# A nanobody against an MD-2-related lipid-recognition protein

The target was an MD-2-related lipid-recognition domain-containing protein from Obtectomera: MWARAILFIAFSVTVANSEYVRKKICKDVDSSLCVVHSVIVDPCRQGPSFCLIRPDKSYGMTINMTPKFSASKLKLAVYGDVAQDDSYSVMFRPPKDACDYLFCPMQAEERKLFDMNFSVDKRANGKFPLKVKLWNEEDESQACCFTFTVKAK

The starting binder was a 120-residue nanobody: EVQLVESGGRLVRTGGSLRLSCAASGLTFSYGPMSWFRQAPGKEREVVADINIGDPYTWHADFVKGRFTISRDNAKNTVYLQMNSLKPEDTAVYYCARETYENKKISYHWGQGTQVTVSS

Modelled complex:
Amino acid sequence: MWARAILFIAFSVTVANSEYVRKKICKDVDSSLCVVHSVIVDPCRQGPSFCLIRPDKSYGMTINMTPKFSASKLKLAVYGDVAQDDSYSVMFRPPKDACDYLFCPMQAEERKLFDMNFSVDKRANGKFPLKVKLWNEEDESQACCFTFTVKAK
Amino acid sequence: EVQLVESGGRLVRTGGSLRLSCAASGLTFSYGPMSWFRQAPGKEREVVADINIGDPYTWHADFVKGRFTISRDNAKNTVYLQMNSLKPEDTAVYYCARETYENKKISYHWGQGTQVTVSS
């Protein structure tokens, strides 16, 4: 007589969605120069206020902002504070022309909605803030800058 | 499905105060901004204030800055608009709105609105 063991199958359901992320304005910019209304990351699996991401995968980002400055040329960069010491020394996207993502010239007081892609590489490990900075090439003090938290594994 | 129910609109005198409430139901873990809009007779809807549910962001339009304050109570899933120093030009239908992002497209869910009337 063979006894049938009842096997309980544990299942976990993980849903990966686009999410509005918890953002903070960068410490080293004048927050009056840009309103960052919302930031969407796609996909983003939200744990407690972070996106779970994989190195070397491309992720979408939609940024809704109102700059308080005008600029004919814009730069965009993505940095990571992987060491969690506020250095932001890891450059995941070096400063490059942003006018491919936006219509330039950018006018002050015009609400902008734009899409970009980002990725991190294998220098990304653990939970840390990413910094996204957009600035006037002709006056680097004029910037839109925010951070949000990722977990790379 | 998201449902938004505004309340608190009424007749008030110039200089008075009023608090609007927006009770939200059907929300998921996907958090868009919540907003107050208003529409005066013969005018287009205009954004009054924004609040994010997932971070401490708030924003107020210049024409209400210093007079109106948006806030939230996450336990009640409710967004408020505190309206102080009311003027006749604040007379409008006030709408609660939720911005969502689905299939790479931004959409809005609207409440039915609540009437605010400011008398001279």

The site comprised a face of target strands, including His37, Ser38, Ile40, Asp42 and Leu113, and loops bearing Tyr20, Arg22, Lys23, Pro48 and Arg111. The nanobody's CDR2 lay over target Arg22, Lys23 and His37, while CDR3 reached target Tyr20, Ile40, Asp42 and Leu113.

Numbering runs sequentially along each chain, and residues below are the nanobody's unless marked as the target's. All structures and changes in binding were computed, and none was measured.

## CDR2 and the surroundings of target Tyr20

The first step changed Gly54 to Phe and Tyr57 to Ile, both in CDR2. The glycine backbone had hydrogen-bonded to target Arg22, while the tyrosine had rested on target Val35 and His37, hydrogen-bonding to the latter. Predicted affinity rose, and this became the parent sequence, the basis for further edits. Both hydrogen bonds disappeared, but Phe54 lay against target Arg22 and Pro48. Ile57 only grazed the surface, while Asp50 gained a hydrogen bond to target His37 and Trp59 reached target Thr66 and Arg111. The added packing may have helped, though neither edit could be credited alone.

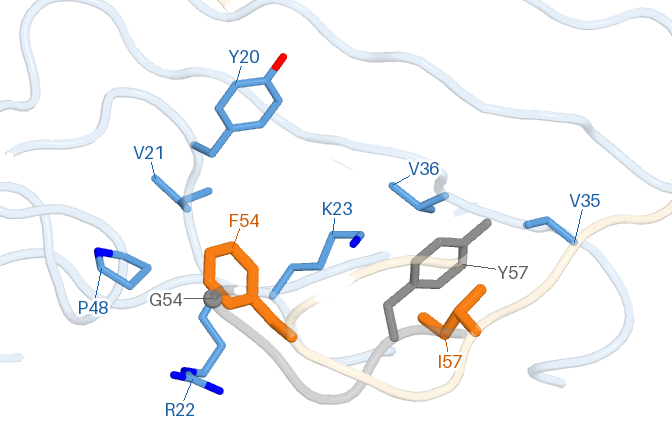
Gly54 to Phe and Tyr57 to Ile, with old side chains gray, new ones orange, and target residues including Arg22, Val35 and Pro48 blue. Only one of the repeated predictions is pictured each time, with dashes for its possible hydrogen bonds; a bond that most other predictions lack is treated as absent in the text.

Next came Tyr101 to Phe in CDR3. The tyrosine had contacted target Glu19, Tyr20, Ile40 and Asp42, with a hydrogen bond to Asp42. Predicted affinity was essentially unchanged, and the edit was not kept. The ring still met target Tyr20 and Ile40 and added Ser18 and Thr62. Pro33 and Ile57 also gained contacts, perhaps offsetting the lost bond.

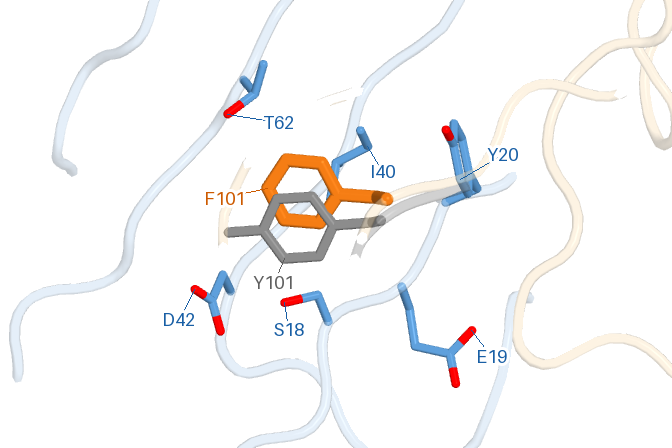
Tyr101 to Phe beside target Tyr20, Ile40, Asp42 and Thr62.

Phe54 to Leu was then paired with Glu99 to Tyr. Phe54 had covered target Arg22 and Pro48, and Glu99 in CDR3 had hydrogen-bonded to target Tyr20 and Ser38. Predicted affinity fell sharply, and the parent sequence stayed. No reliable complex emerged. A bulky ring may have disrupted the glutamate's polar contacts, but this step could not separate the edits.

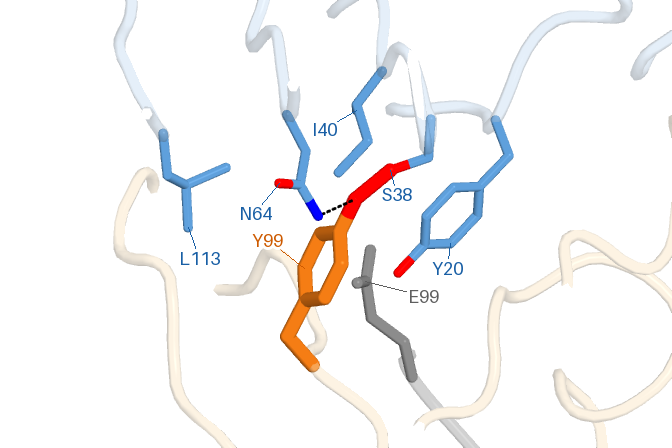
Glu99 to Tyr among target Tyr20, Ser38 and Asn64.

Another step combined Tyr31 to Thr, in CDR1, with Phe54 to Gln. Tyr31 had leaned on target Tyr20 and Pro48, and Phe54 on target Arg22 and Pro48. Predicted affinity held about level, so neither edit was retained. Thr31 made little contact, whereas Gln54 hydrogen-bonded to the backbone of target Tyr20 and, through its own backbone, to target Arg22. Gains at one position may have balanced losses at the other.

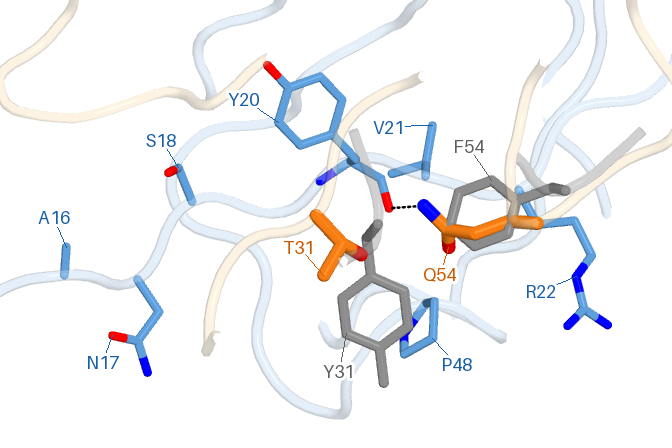
Tyr31 to Thr and Phe54 to Gln near target Tyr20, Arg22 and Pro48.

## CDR3 on the strands

Ile106 to Val shortened a side chain that had touched target Ile40 and Leu113. The variant was predicted to bind more tightly and became the parent sequence. Valine kept only the contact with target Leu113, and Asn52 moved its hydrogen bond from the backbone of target His37 to that of Val36. These contacts did not readily explain the gain.

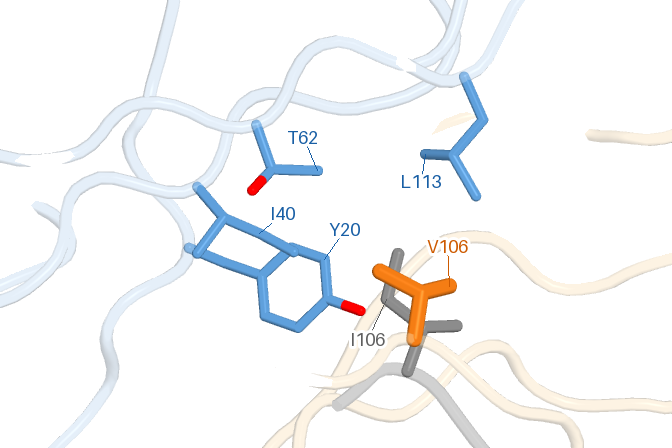
Ile106 to Val beside target Ile40 and Leu113.

Tyr101 to Phe was tried again, now alongside Val106, removing the hydroxyl that bonded to target Asp42. Predicted affinity was much lower, and tyrosine stayed. The ring contacted target Ser18, Tyr20 and Ile40, but Asn52 lost its bond to target Val36 and the earlier gains at Pro33 and Ile57 did not recur. The cost of losing the hydroxyl apparently depended on the rest of the interface.

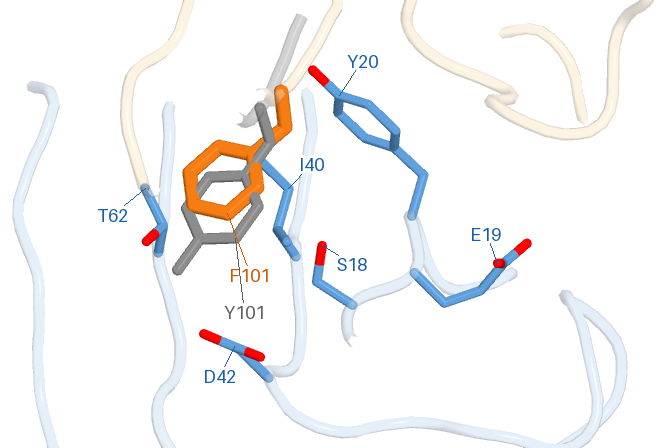
Tyr101 to Phe with target Ser18, Tyr20, Ile40 and Asp42.

## Aromatic residues facing the target's loops

Phe54 to Gly restored the starting residue, removing a ring that now met target Val21, Arg22 and Pro48. Predicted affinity fell steeply, and the edit was dropped. The nanobody could not be placed with confidence. This suggested that the side chain at 54 had contributed to the first step's gain.

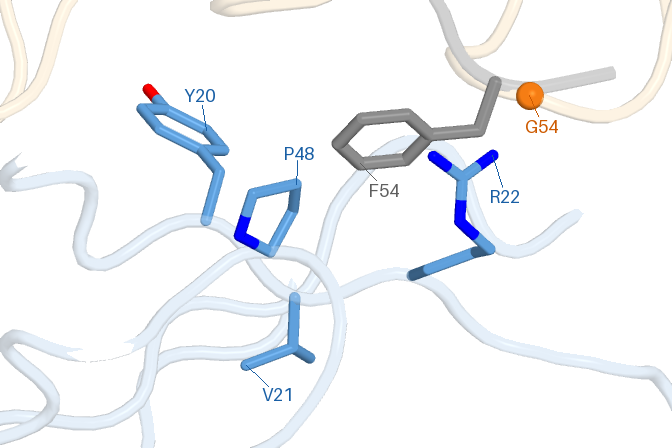
Phe54 to Gly, laid onto the earlier design's pose, near target Val21, Arg22 and Pro48.

Tyr31 to Thr was then made alone, in a parent sequence where the tyrosine touched target Val15. This variant was predicted to bind far more weakly and was set aside. Its binding geometry was uncertain. Threonine probably lacked the ring's reach, a loss that Gln54 or the different parent sequence may have masked earlier.

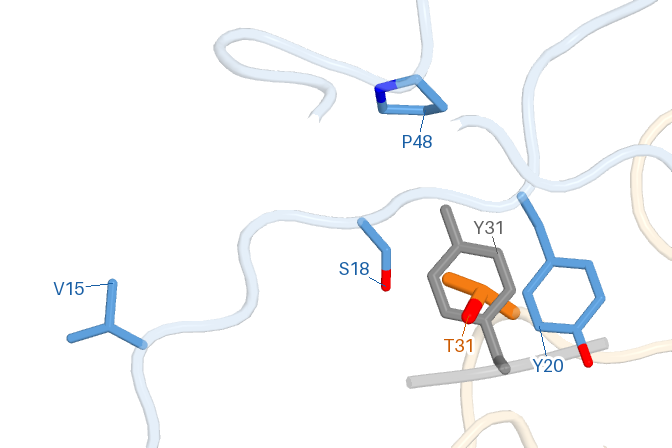
Tyr31 to Thr near target Val15, Tyr20 and Pro48.

## Around target Arg111 and Asp42

Asp50 to Asn neutralized a CDR2 residue that had formed a salt bridge with target Arg111 and a hydrogen bond with target His37. Predicted affinity fell a long way, so aspartate remained. There was no dependable structure to inspect, but the two side chains are so close in size that charge was the likely difference.

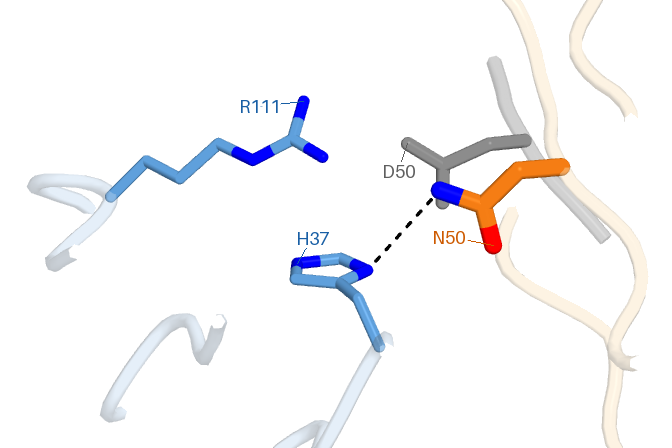
Asp50 to Asn beside target His37 and Arg111.

Tyr101 to Val removed both the ring lying against target Tyr20 and Ile40 and the hydrogen bond to target Asp42. The result was a far lower predicted affinity, and the parent sequence stood. The complex was poorly defined. A short, branched side chain presumably could not span this patch.

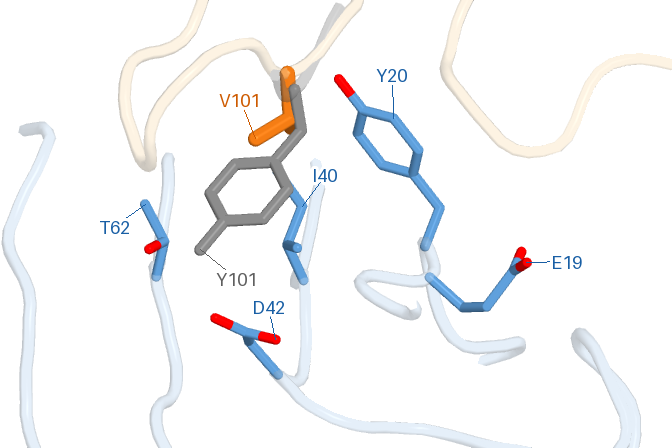
Tyr101 to Val with target Tyr20, Ile40 and Asp42.

In CDR3, Lys104 to Gly took away a salt bridge to target Asp42. The nanobody was predicted to bind much more weakly, and lysine was retained. No convincing arrangement was found. Loss of the charge pair was a plausible cause, although glycine could also have loosened the loop.

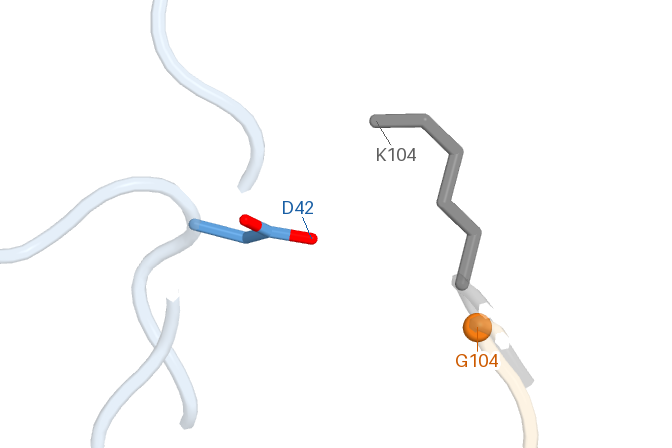
Lys104 to Gly opposite target Asp42.

## Between target Tyr20 and Pro48

Phe54 to Leu, this time alone, replaced the ring resting on target Val21, Arg22 and Pro48. Predicted affinity was higher, and Leu54 entered the parent sequence. Leucine fitted against target Tyr20, Arg22 and Pro48, and its backbone regained the hydrogen bond to Arg22. Tyr31 also settled onto target Tyr20 and Pro48, and Asn52 returned to the backbone of target His37. The smaller hydrophobic group seemed to allow packing and backbone bonding together. In hindsight, this pointed to Tyr99 as the trouble in the earlier pair, though that parent sequence had differed at 106.

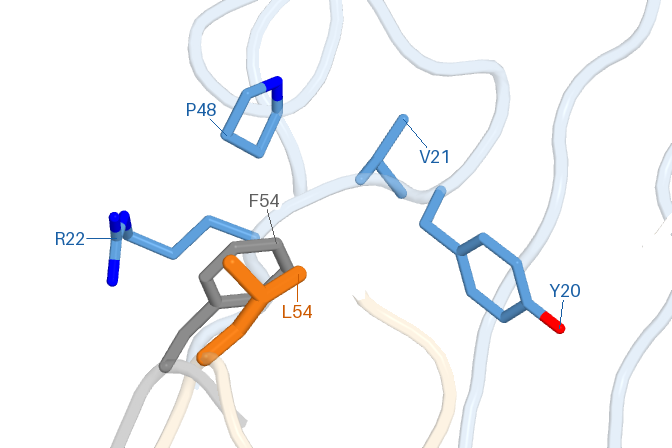
Phe54 to Leu among target Tyr20, Arg22 and Pro48.

Gly32 to Pro altered a CDR1 residue that had only brushed target Tyr20. Predicted affinity fell markedly, and glycine stayed. Pro32 and Pro33 both contacted target Tyr20, while Tyr31 lost its hold on it. Proline's restricted backbone may have strained the loop enough to outweigh the new contacts.

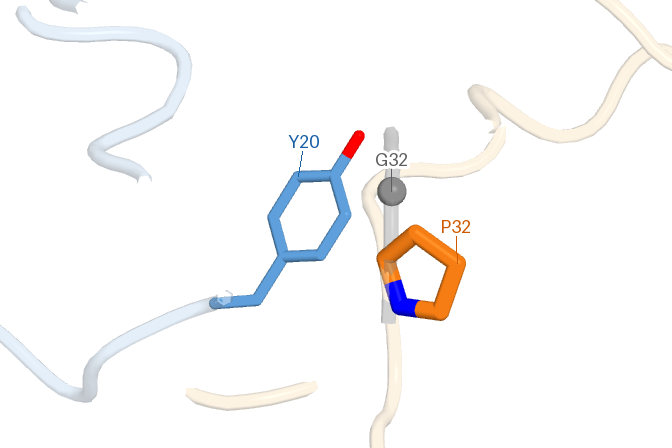
Gly32 to Pro beside target Tyr20.

Tyr31 to Asn replaced a ring that by now lay across target Ala16, Ser18, Tyr20 and Pro48. Predicted affinity was lower, and the edit was not carried forward. Asparagine merely skimmed target Glu19, Tyr20 and Pro48. Like threonine, it was probably too small to cover the same surface.

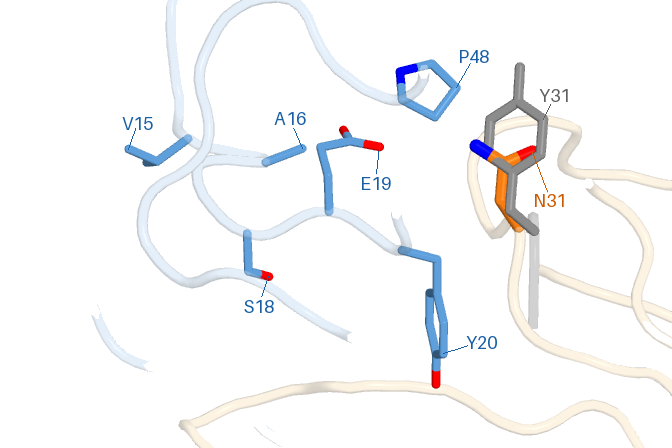
Tyr31 to Asn near target Ala16, Ser18, Tyr20 and Pro48.

## Target His37 and Ser38, and the CDR2 turn

Pro33 to Gly removed a CDR1 side chain that had sat against target Ser38. Predicted affinity was far lower, leaving the parent sequence as it was. The variant had no well-defined position on the target. Lost packing and a more flexible backbone could both have contributed.

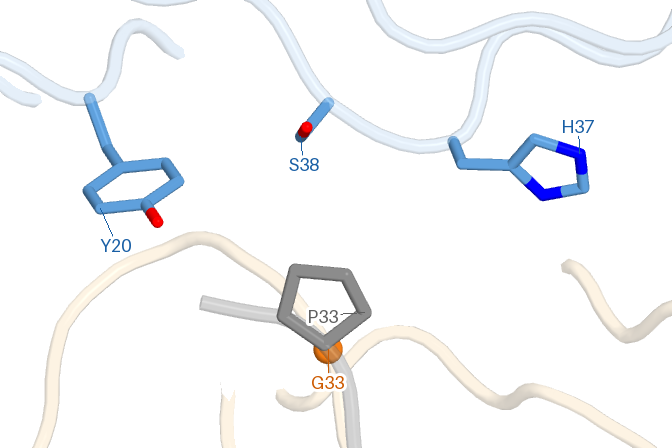
Pro33 to Gly, laid onto the earlier design's pose, with target Tyr20, His37 and Ser38.

Asn52 to Thr changed a CDR2 residue that had hydrogen-bonded to target Lys23 and the backbone of target His37. A large fall in predicted affinity followed, and asparagine was kept. Threonine touched target His37 but made neither bond, probably because it lacked the amide's reach. A new salt bridge between Asp55 and target Arg22 evidently did not compensate.

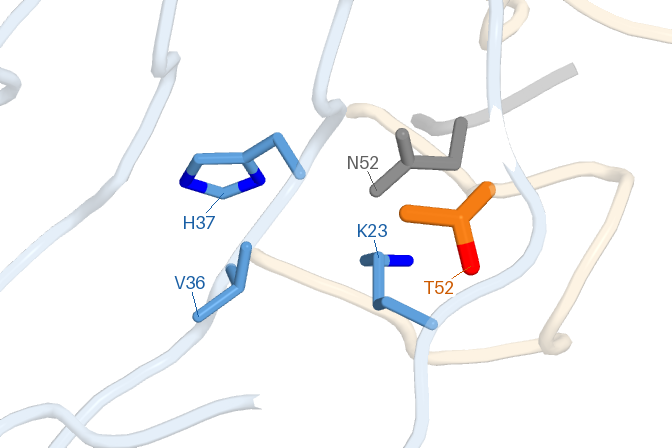
Asn52 to Thr beside target Lys23, Val36 and His37.

Pro56 to Gly affected a CDR2 position with no consistent target contact. Predicted affinity rose, and the edit was kept. Glycine made no lasting contact either, but Ile57 now reached target Ile25 and Pro33 met target Tyr20. The benefit was probably indirect, with a freer turn letting other residues settle.

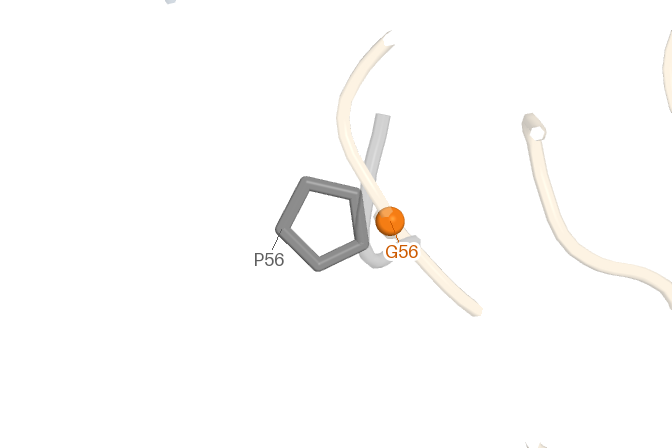
Pro56 to Gly, with no target residue close enough to be drawn.

## The interface as a whole

The best design carried Leu54, Gly56, Ile57 and Val106: EVQLVESGGRLVRTGGSLRLSCAASGLTFSYGPMSWFRQAPGKEREVVADINILDGITWHADFVKGRFTISRDNAKNTVYLQMNSLKPEDTAVYYCARETYENKKVSYHWGQGTQVTVSS

It was predicted to bind far more tightly than the starting nanobody, and its interface was modelled with confidence.

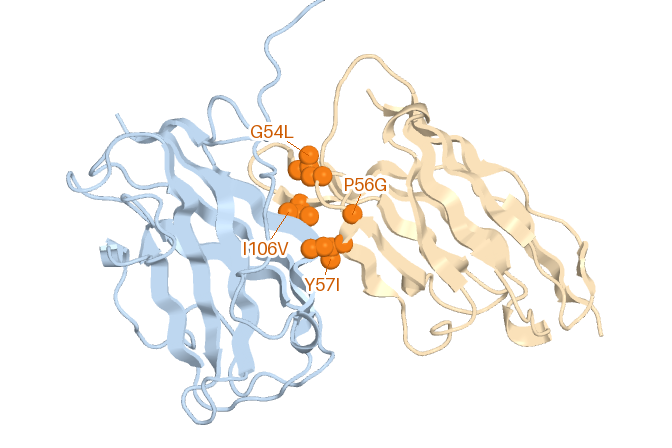
The final complex, with the target pale blue, the binder pale orange, and side chains that differ from the start as orange spheres.

The predictions favored a binder that matched this target's charges and hydrogen-bonding groups: an acid at 50 for target Arg111 and His37, an asparagine at 52 for the target backbone, and Lys104 with the Tyr101 hydroxyl for target Asp42. Glu99 bonded to target Tyr20, Ser38 and Asn64, and Asp55 paired with target Lys23, though neither was tested alone.

Around target Tyr20 and Pro48, they favored a tyrosine at 31 and a medium-sized hydrophobic residue at 54, where leucine outperformed phenylalanine. Valine was preferred to isoleucine at 106, against target Leu113. Backbone preferences depended on position, with glycine favored at 32 and 56 and proline at 33. The predictions argued against removing the charges at 50 or 104, shrinking the tyrosines at 31 or 101, putting threonine at 52, or leaving 54 without a side chain.